# Case study: a nanobody against a MazG catalytic core domain

The target is the NTP pyrophosphohydrolase MazG putative catalytic core domain-containing protein, from Bacteria.

Target sequence: MDLTAFAIQIFEDNKKKGFWDEKRNVGEMLMLVVSELGEAIEARRKGRMCKEQKSMELFALNVKDTFEDEIADAIIRLLDMCGGLEIDIHWHVFAKLEYNKTRERLHGKKY

Starting nanobody sequence: EVQLVESGGGVVQPGGSLRLSCVASRINFSRRWMAWYRQTPGNQRDWLATINPGGSSYYADSVKGRFTVSRDNAKNTVYLQMNSLRPEDTALYYCRDWRGDYWGQGTLVTVSS

Predicted complex (target, then binder):
């Protein structure tokens, strides 16, 4: 999967829904991601985890507001932002993973 | 003022191919993300493909594997190669400069037997 293509599609779909009609503040967008992660922490603390039987028909019952769902919300918000800001997120993620392989080989030397 | 001129549309049979062009003027083309959209009557424009300044390309699922976006920075031109065309690809096709608010006039593609 190409993460940048996915980010662009999420952004375009959200743009059609009007979420980008006004100029977006980057700090605000990032704080909304943080808020989703805060919801994920709360869900985990309360034991709200996605049930084993999940489907679109059972989404509201078994998936919505769970730990896993809040993580998905945070990811969707990040990808929407990447699309709207013209960030080639696929390149950045994969370049960073490749960079980390080099650092893993040198791990003891950097500590 | 930024100007975008699409061309290359026409009538083609199902399974056929067309190559669309979009010539941009009065922009720093080599630094711009360029994109293709299409529109059918009564609907919003749909995103199809995007190409960044370095030549990396990204596609909507509906056209992935059939359409290819490319650019020629020396000619300030972005292309859309459309293969394996289907009747549902019939639409008005637009290019766009991502940072600009400008659309071209569009070029009509009709896929019919």
């Amino acid at each position: 999967m190409d993460l940048t293509a996915f980010a662009i599609q999420i952004f375009e779909d959200n743009k059609k829904k009007g979420f980008w009609d006004e100029k977006r503040n980057v700090g605000e967008m990032l704080m909304l991601v943080v808020s989703e992660l805060g919801e994920a922490i709360e869900a985990r603390r309360k034991g709200r985890m996605c049930k084993e039987q999940k489907s679109m028909e059972l989404f509201a019952l078994n998936v919505k507001d769970t730990f896993e769902d809040e993580i998905a919300d945070a990811i969707i918000r990040l990808l929407d932002m990447c699309g709207g800001l013209e960030i080639d997120i696929h390149w950045h993620v994969f370049a960073k993973l490749e960079y980390n392989k080099t650092r893993e080989r040198l791990h003891g030397k950097k500590y | 003022e930024v100007q975008l001129v699409e061309s290359g549309g026409g009538v083609v049979q199902p399974g056929g191919s067309l190559r669309l062009s979009c010539v941009a003027s009065r922009i720093n083309f080599s630094r711009r993300w360029m994109a293709w959209y299409r529109q059918t009557p009564g609907n919003q424009r749909d995103w199809l493909a995007t190409i960044n300044p370095g030549g990396s390309s990204y596609y909507a699922d509906s056209v992935k594997g059939r359409f290819t976006v490319s650019r020629d920075n020396a000619k300030n031109t972005v292309y859309l190669q459309m293969n394996s065309l289907r009747p549902e690809d019939t639409a008005l096709y637009y290019c766009r400069d991502w940072r600009g608010d400008y659309w071209g006039q569009g070029t009509l593609v009709t896929v019919s037997s």

Nothing here was measured: the structures are computed, and each reported effect rests on how a structure prediction model scores the modelled interface.

## 1. W33F and R99K

The first candidate carries W33F in CDR1 and R99K in CDR3, and it scores below the template, the starting design, which is kept. In the template, the binder's W33 lies against the target's T4, E86 and D88, while the binder's R99 rests on E86. The model does not place the candidate reliably, so its new contacts cannot be read. Phenylalanine is smaller than tryptophan and may fill the site less well, but the two mutations are not separated.

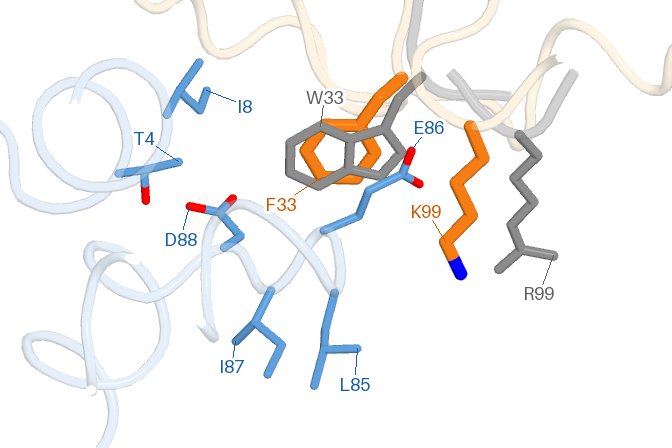
Close-up of W33F and R99K, with the old side chains in gray, the new ones in orange and the target's T4, I8, L85, E86, I87 and D88 in blue. In every panel, a dashed line is a polar contact in that particular model; the description keeps to bonds found in a majority of the models.

## 2. T50M, Y58P and Y59F

This candidate changes three CDR2 residues, T50M, Y58P and Y59F, and its computed binding goes down; the template stays. The binder's T50 touches the target's I8, and Y59 only grazes A5. Y58 does much more, covering D2, T4, A5 and I8 and hydrogen-bonding to D88. Proline has neither an aromatic ring nor a hydroxyl, so the loss of Y58 may weigh most, though the trial cannot show it. The candidate's pose is uncertain.

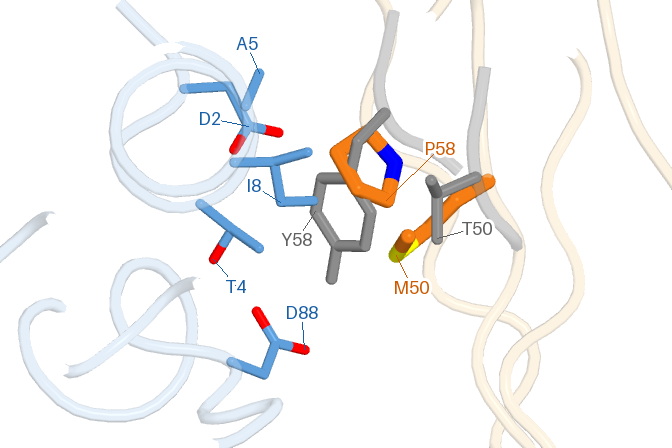
Close-up of Y58P and T50M beside the target's D2, T4, A5, I8 and D88.

## 3. W98P

The single mutation W98P, in CDR3, is predicted to strengthen binding by a large margin, and the candidate becomes the template. W98 sits against the target's F11 and E86. In its place, P98 makes a hydrogen bond from its own backbone to the target's K15. Elsewhere, the binder's Q44 gains a hydrogen bond to the backbone of K16, W33 loses its contact with D88, and D97 comes near E86, a like charge. The new polar contacts may outweigh the lost aromatic surface.

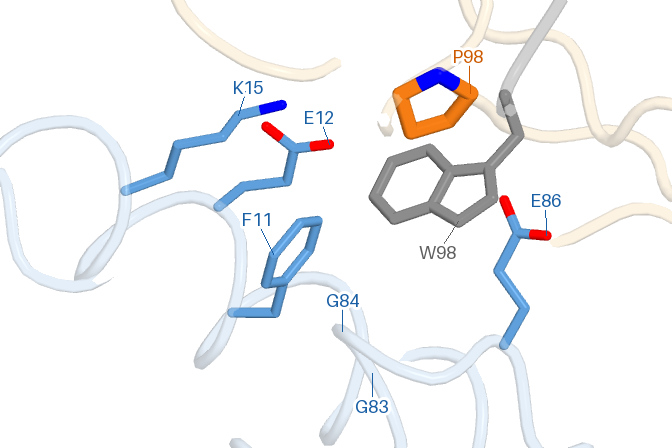
Close-up of W98P with the target's F11, E12, K15, G83, G84 and E86.

## 4. W33H

W33H, a lone CDR1 mutation, is predicted to weaken binding greatly, so the template is unchanged. There, the binder's W33 lies against the target's E86. No dependable pose emerges for the histidine version. Histidine is smaller and more polar than tryptophan, and it probably gives up much of the broad aromatic surface at this position.

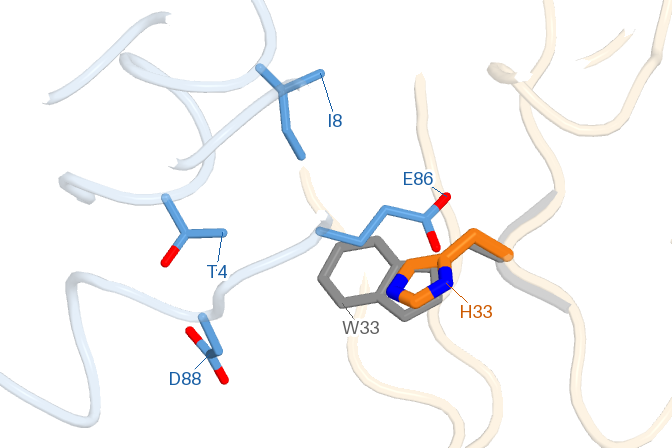
Close-up of W33H, laid onto the earlier design's pose, with the target's T4, I8, E86 and D88.

## 5. Y58F

Y58F takes a single hydroxyl off a CDR2 side chain, and the candidate scores far below the template, which remains in place. The template's Y58 covers the target's D2, T4, A5 and I8 and hydrogen-bonds to D88. Phenylalanine keeps the ring but cannot make that hydrogen bond, which is the likeliest reason for the drop. The candidate's own contacts are too uncertain to describe.

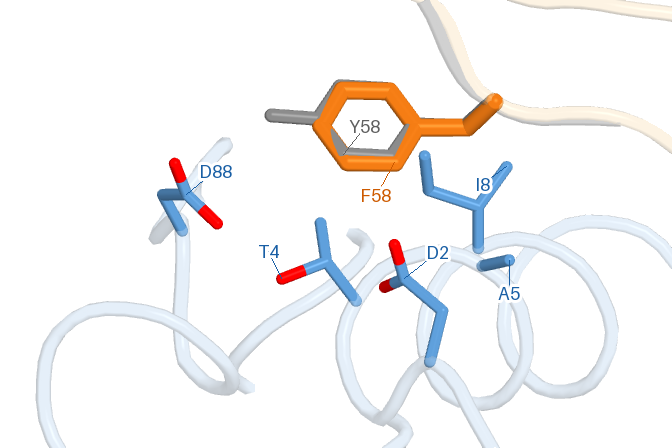
Close-up of Y58F, laid onto the earlier design's pose, with the target's D2, T4, A5, I8 and D88.

## 6. W33R, Y59L and R99N

Here W33R in CDR1, Y59L in CDR2 and R99N in CDR3 come together, and the set is predicted to destabilize the complex severely. The template is retained. In it, the binder's W33 and R99 both rest on the target's E86, and R99 also forms a salt bridge with it; Y59 makes only slight contact with A5. Asparagine carries no charge, so that salt bridge cannot survive. How much each mutation costs is unknown, and the new pose is unreliable.

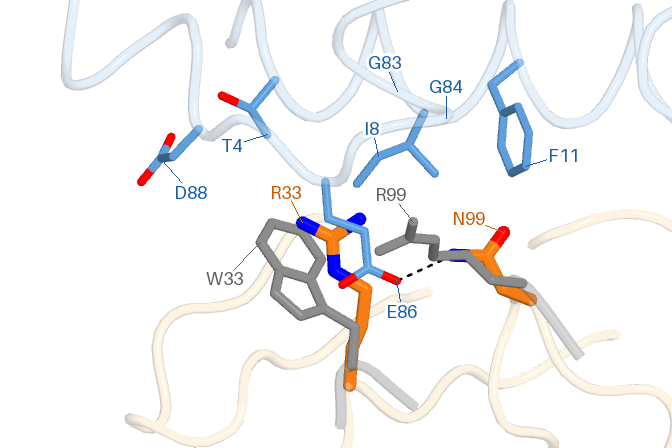
Close-up of R99N and W33R with the target's T4, I8, F11, G83, G84, E86 and D88.

## 7. R32K

R32K swaps one positively charged CDR1 residue for another, and the candidate scores above the template, whose place it takes. Neither the old arginine nor the new lysine holds a lasting contact with the target. The charge is the same before and after, and the contacts leave the gain unexplained.

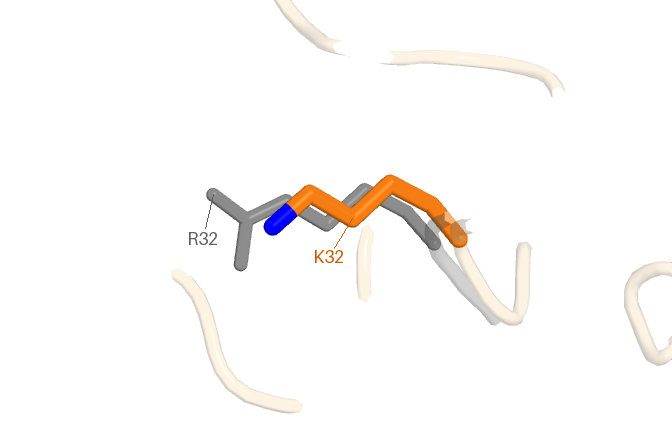
Close-up of R32K, where no target residue is close enough to be drawn.

## 8. D97Y

With D97Y in CDR3, expected affinity is reduced, and the template carries on unchanged. The binder's D97 sits near the target's E86, an unfavorable pairing of like charges, and Y97 removes it without finding a steady partner. W33 and N52 of the binder both gain contact with D88, but P98 loses its backbone hydrogen bond to K15. That loss may be part of the cost; relieving the repulsion is evidently not enough.

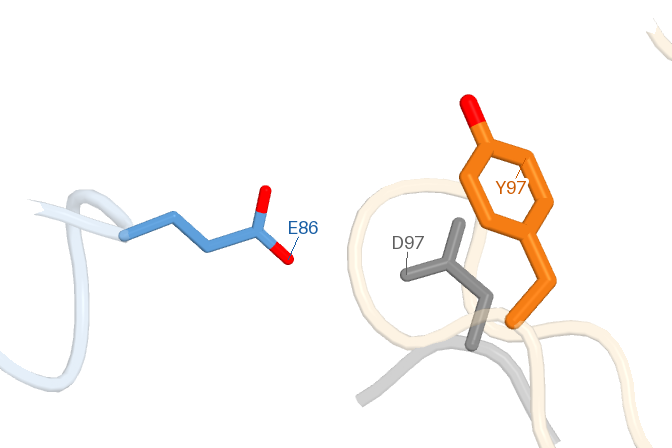
Close-up of D97Y beside the target's E86.

## 9. N52F, Y59N and R99V

This candidate combines N52F and Y59N in CDR2 with R99V in CDR3, and computed binding goes down sharply. The template holds. Its N52 and Y59 make only light contact with the target's D88 and A5, whereas R99 rests on E86 and forms a salt bridge with it. Valine has no charge to offer that acid, a plausible source of the loss, though the other two mutations may contribute. The model gives no trustworthy placement.

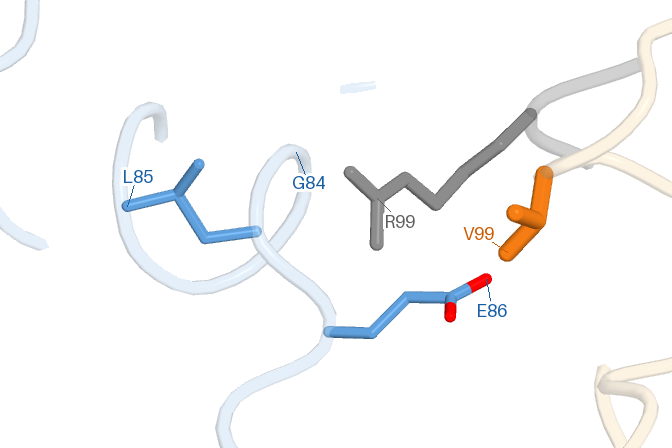
Close-up of R99V, laid onto the earlier design's pose, with the target's G84, L85 and E86.

## 10. P53T, G54S and S57Q

Three CDR2 mutations, P53T, G54S and S57Q, are together predicted to stabilize the complex, and the candidate becomes the template. None of the three positions has a steady contact with the target, before or after. The one listed change is a loss: the binder's R99 no longer forms its salt bridge with E86, though it still rests on that residue. The contacts therefore do not account for the gain, nor can it be assigned to one mutation.

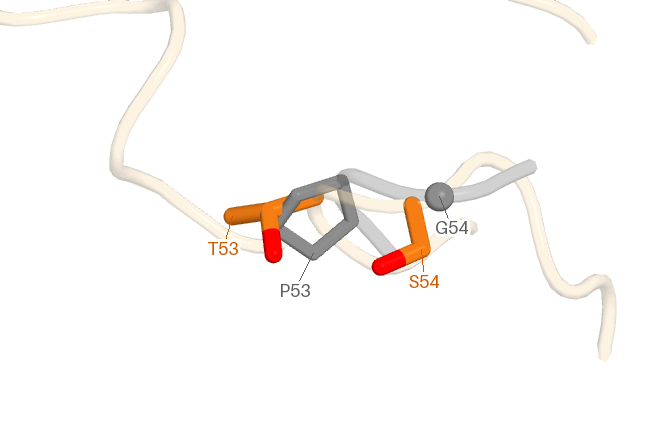
Close-up of P53T and G54S, where no target residue is close enough to be drawn.

## 11. D97Q

D97Q puts a neutral side chain at a CDR3 position, and the candidate scores below the template, which is kept. Q97 has no steady contact with the target, and the like-charge approach of D97 to E86 is gone. The binder's W33 gains contact with T4, I87 and D88. Against that, Q44 loses its hydrogen bond to the backbone of K16, and P98 again loses its backbone bond to K15. Those polar losses may outweigh the added surface.

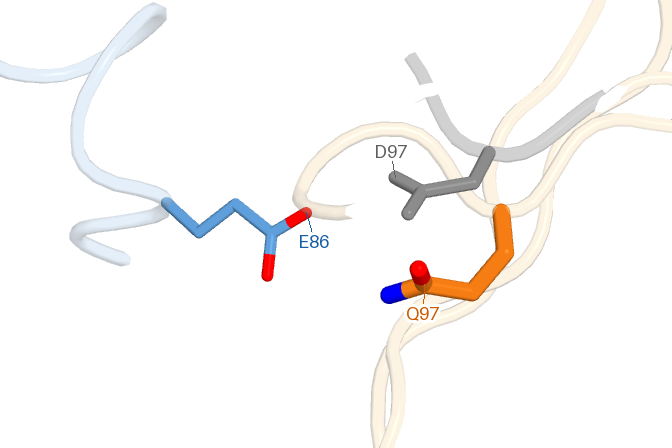
Close-up of D97Q beside the target's E86.

## 12. Y58F, Y59F and P98F

Y58F and Y59F in CDR2 join P98F in CDR3, and the computed binding hardly moves, so the template is not replaced. F58 still covers the target's D2, T4, A5 and I8 and now touches D88, but without the tyrosine's hydrogen bond. F59 grazes A5 as before. F98 gives up the backbone bond to K15 and lies against I8, F11, E12 and E86. Added aromatic contact may offset the lost hydrogen bonds, though the trial does not separate them.

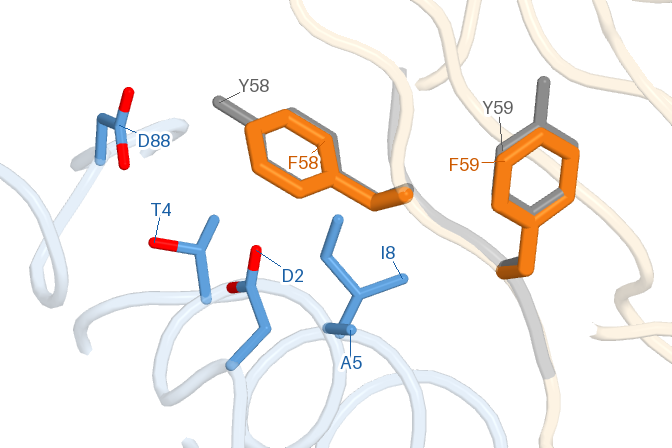
Close-up of Y58F and Y59F with the target's D2, T4, A5, I8 and D88.

## 13. Y58I, Y59E and R99S

In this candidate Y58I and Y59E alter CDR2 while R99S alters CDR3, and the combination is predicted to weaken binding greatly. The template stands. Its Y58 covers D2, T4, A5 and I8 of the target and hydrogen-bonds to D88; R99 rests on E86. Isoleucine is greasy but has no ring or hydroxyl, and serine is short and uncharged, so both main contacts are probably diminished. No firm pose is available, and the shares are unknown.

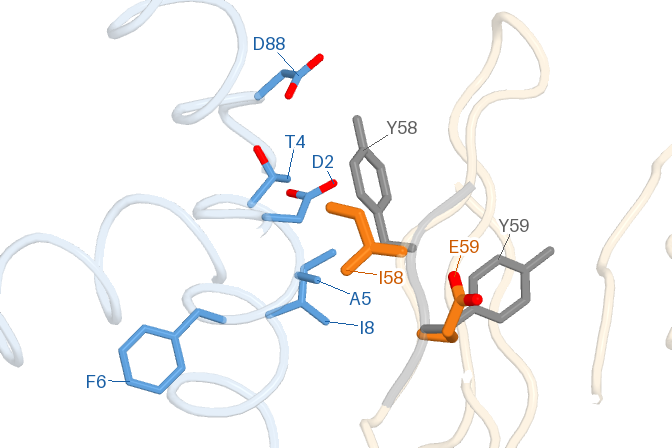
Close-up of Y58I and Y59E, laid onto the earlier design's pose, with the target's D2, T4, A5, F6, I8 and D88.

## 14. T50L, R96Y and R99H

T50L in CDR2 is joined by R96Y and R99H in CDR3, and the candidate scores far below the template, which stays. The binder's T50 touches the target's I8, R96 sits near the like-charged K15, and R99 rests on E86. R96Y should remove a repulsion, so the harm more likely lies in the other mutations or in the combination. The pose is too uncertain to settle it.

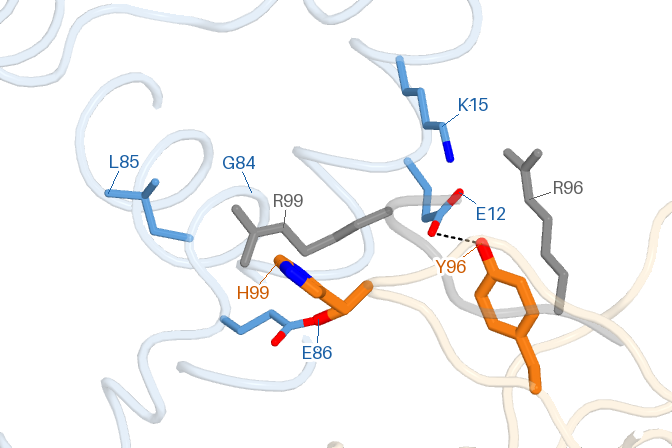
Close-up of R99H and R96Y with the target's E12, K15, G84, L85 and E86.

## 15. P98F and G100S

Two CDR3 mutations, P98F and G100S, lower the expected affinity, and the template is retained. F98 lies against the target's I8, F11 and E86 but lacks the backbone hydrogen bond that P98 makes to K15. S100 makes slight contact with K15, where G100 had no steady contact. The extra aromatic surface seems not to repay the lost bond here, although G100S may also play a part.

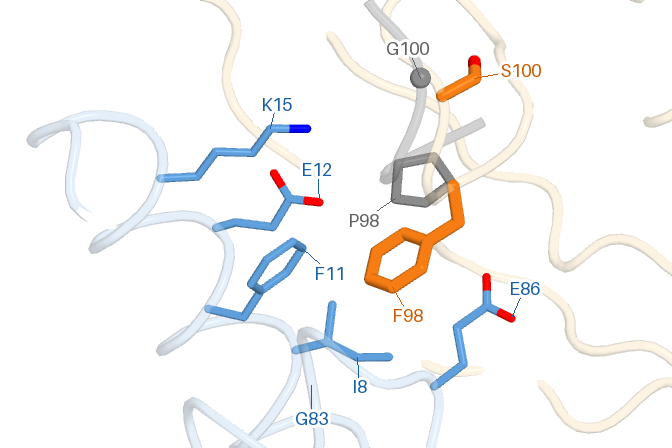
Close-up of P98F and G100S with the target's I8, F11, E12, K15, G83 and E86.

## 16. Y58P

Y58P, now alone in CDR2, is predicted to destabilize the complex severely, leaving the template in place. P58 still touches the target's T4, A5 and I8, but contact with D2 and the hydrogen bond to D88 are gone. The binder's N52 picks up a hydrogen bond to D88, W33 reaches I87 and W47 reaches A5, while Q44 loses its bond to the backbone of K16. These gains apparently do not make up for the tyrosine's ring and hydroxyl.

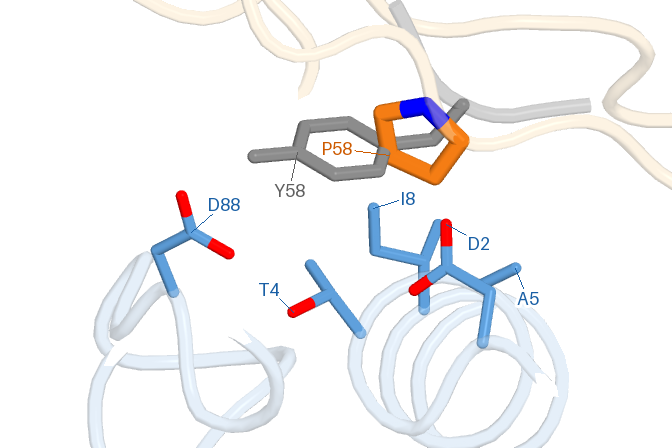
Close-up of Y58P with the target's D2, T4, A5, I8 and D88.

## 17. Y59E, P98E and R99Y

Y59E in CDR2 accompanies P98E and R99Y in CDR3, and computed binding goes down by a large margin. The template is unchanged. In it, the binder's Y59 grazes A5, P98 makes its backbone bond to the target's K15, and R99 rests on E86. The set adds two negative charges and removes a positive one near an acidic residue, which is probably unfavorable. The pose is unreliable, and no single mutation can be blamed.

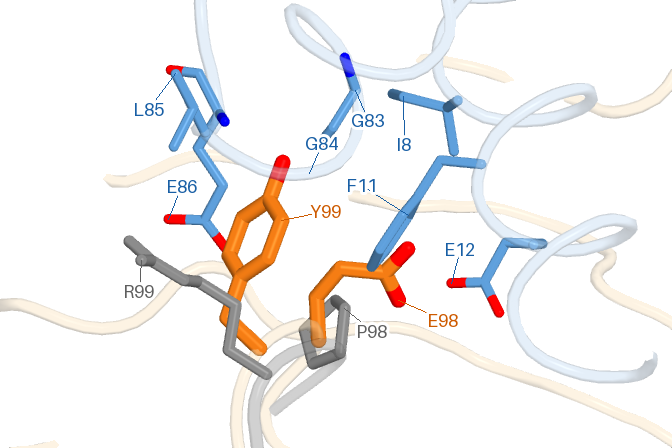
Close-up of R99Y and P98E, laid onto the earlier design's pose, with the target's I8, F11, E12, G83, G84, L85 and E86.

## 18. R99Y

R99Y on its own in CDR3 is predicted to weaken binding greatly, so the template is kept. Yet the contacts look richer: Y99 lies against the target's G84, L85 and E86, and its side chain hydrogen-bonds to the backbone of G84 and L85. What disappears is the arginine's positive charge beside the acidic E86, a likely reason for the loss.

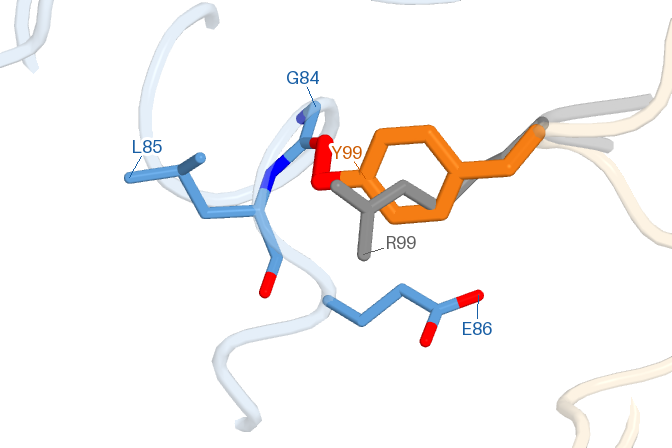
Close-up of R99Y with the target's G84, L85 and E86.

## 19. N52I and R96N

N52I in CDR2 and R96N in CDR3 together raise the predicted binding, and the candidate becomes the template. I52 lies against the target's D88, which N52 only grazed, and N96 ends the like-charge approach to K15. The binder's K32 now forms a salt bridge with E86, while W33 reaches I8 and makes a backbone hydrogen bond to E86. Y58 loses its hydrogen bond to D88, and R99 leaves E86. Less repulsion and a new salt bridge may explain the gain, but the mutations are not separated.

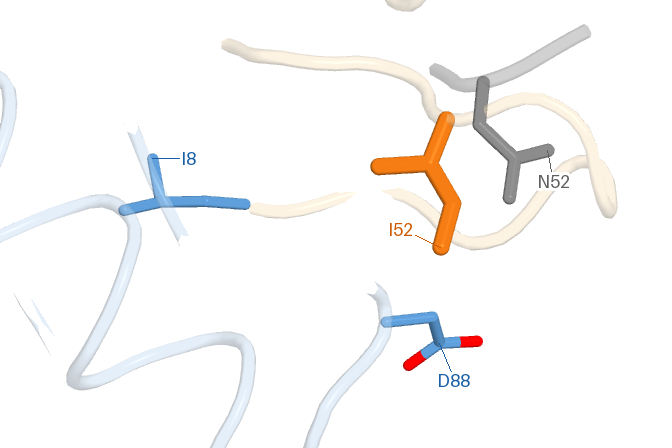
Close-up of N52I with the target's I8 and D88.

## The final design

The last candidate is the overall best, predicted to bind far better than the starting design.

Final nanobody sequence: EVQLVESGGGVVQPGGSLRLSCVASRINFSRKWMAWYRQTPGNQRDWLATIITSGSQYYADSVKGRFTVSRDNAKNTVYLQMNSLRPEDTALYYCNDPRGDYWGQGTLVTVSS

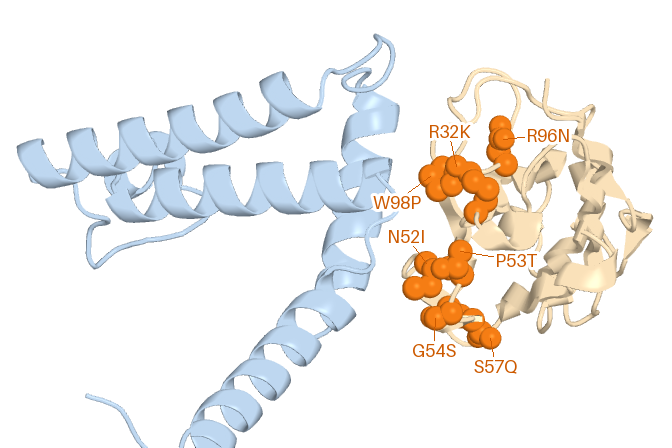
The whole final complex, with the target in pale blue, the binder in pale orange and the side chains that differ from the start as orange spheres.

## What this target wants from a binder

The predictions favor a binder that covers the target's greasy patch around T4, A5 and I8 while answering the charges around it: the acids E12, E86 and D88, and the lysines K15 and K16.

In CDR1, position 33 favors tryptophan. Histidine alone costs much, and phenylalanine and arginine fare badly in combinations. Lysine at 32 helps, and in the final model it pairs with E86.

In CDR2, position 58 favors tyrosine, with its ring and hydroxyl. Proline and phenylalanine each cost much alone, although phenylalanine is tolerated in one combination, and the final model itself lacks the bond to D88. Isoleucine at 52 is promising but was tried only with R96N.

In CDR3, proline at 98 is the clearest single gain, with its backbone bonded to K15; phenylalanine there brings more contact but no predicted improvement. Position 99 favors arginine: tyrosine alone is strongly unfavorable, and every other replacement sits in a losing combination. In the final model this arginine has moved to F11, W20 and G84, so its role is not only to meet E86. Aspartate at 97 is best left alone despite its closeness to E86, since both neutral replacements score lower.

The framework also contributes: Y37 meets E12 and K15, Q44 and D46 hold K16, and W47 covers I8, Q9 and E12. These were never varied, so keeping them is a cautious choice, not a tested one. What to avoid is trading away the large aromatics at 33 and 58 or the positive charge at 99, and judging a mutation by its number of contacts alone.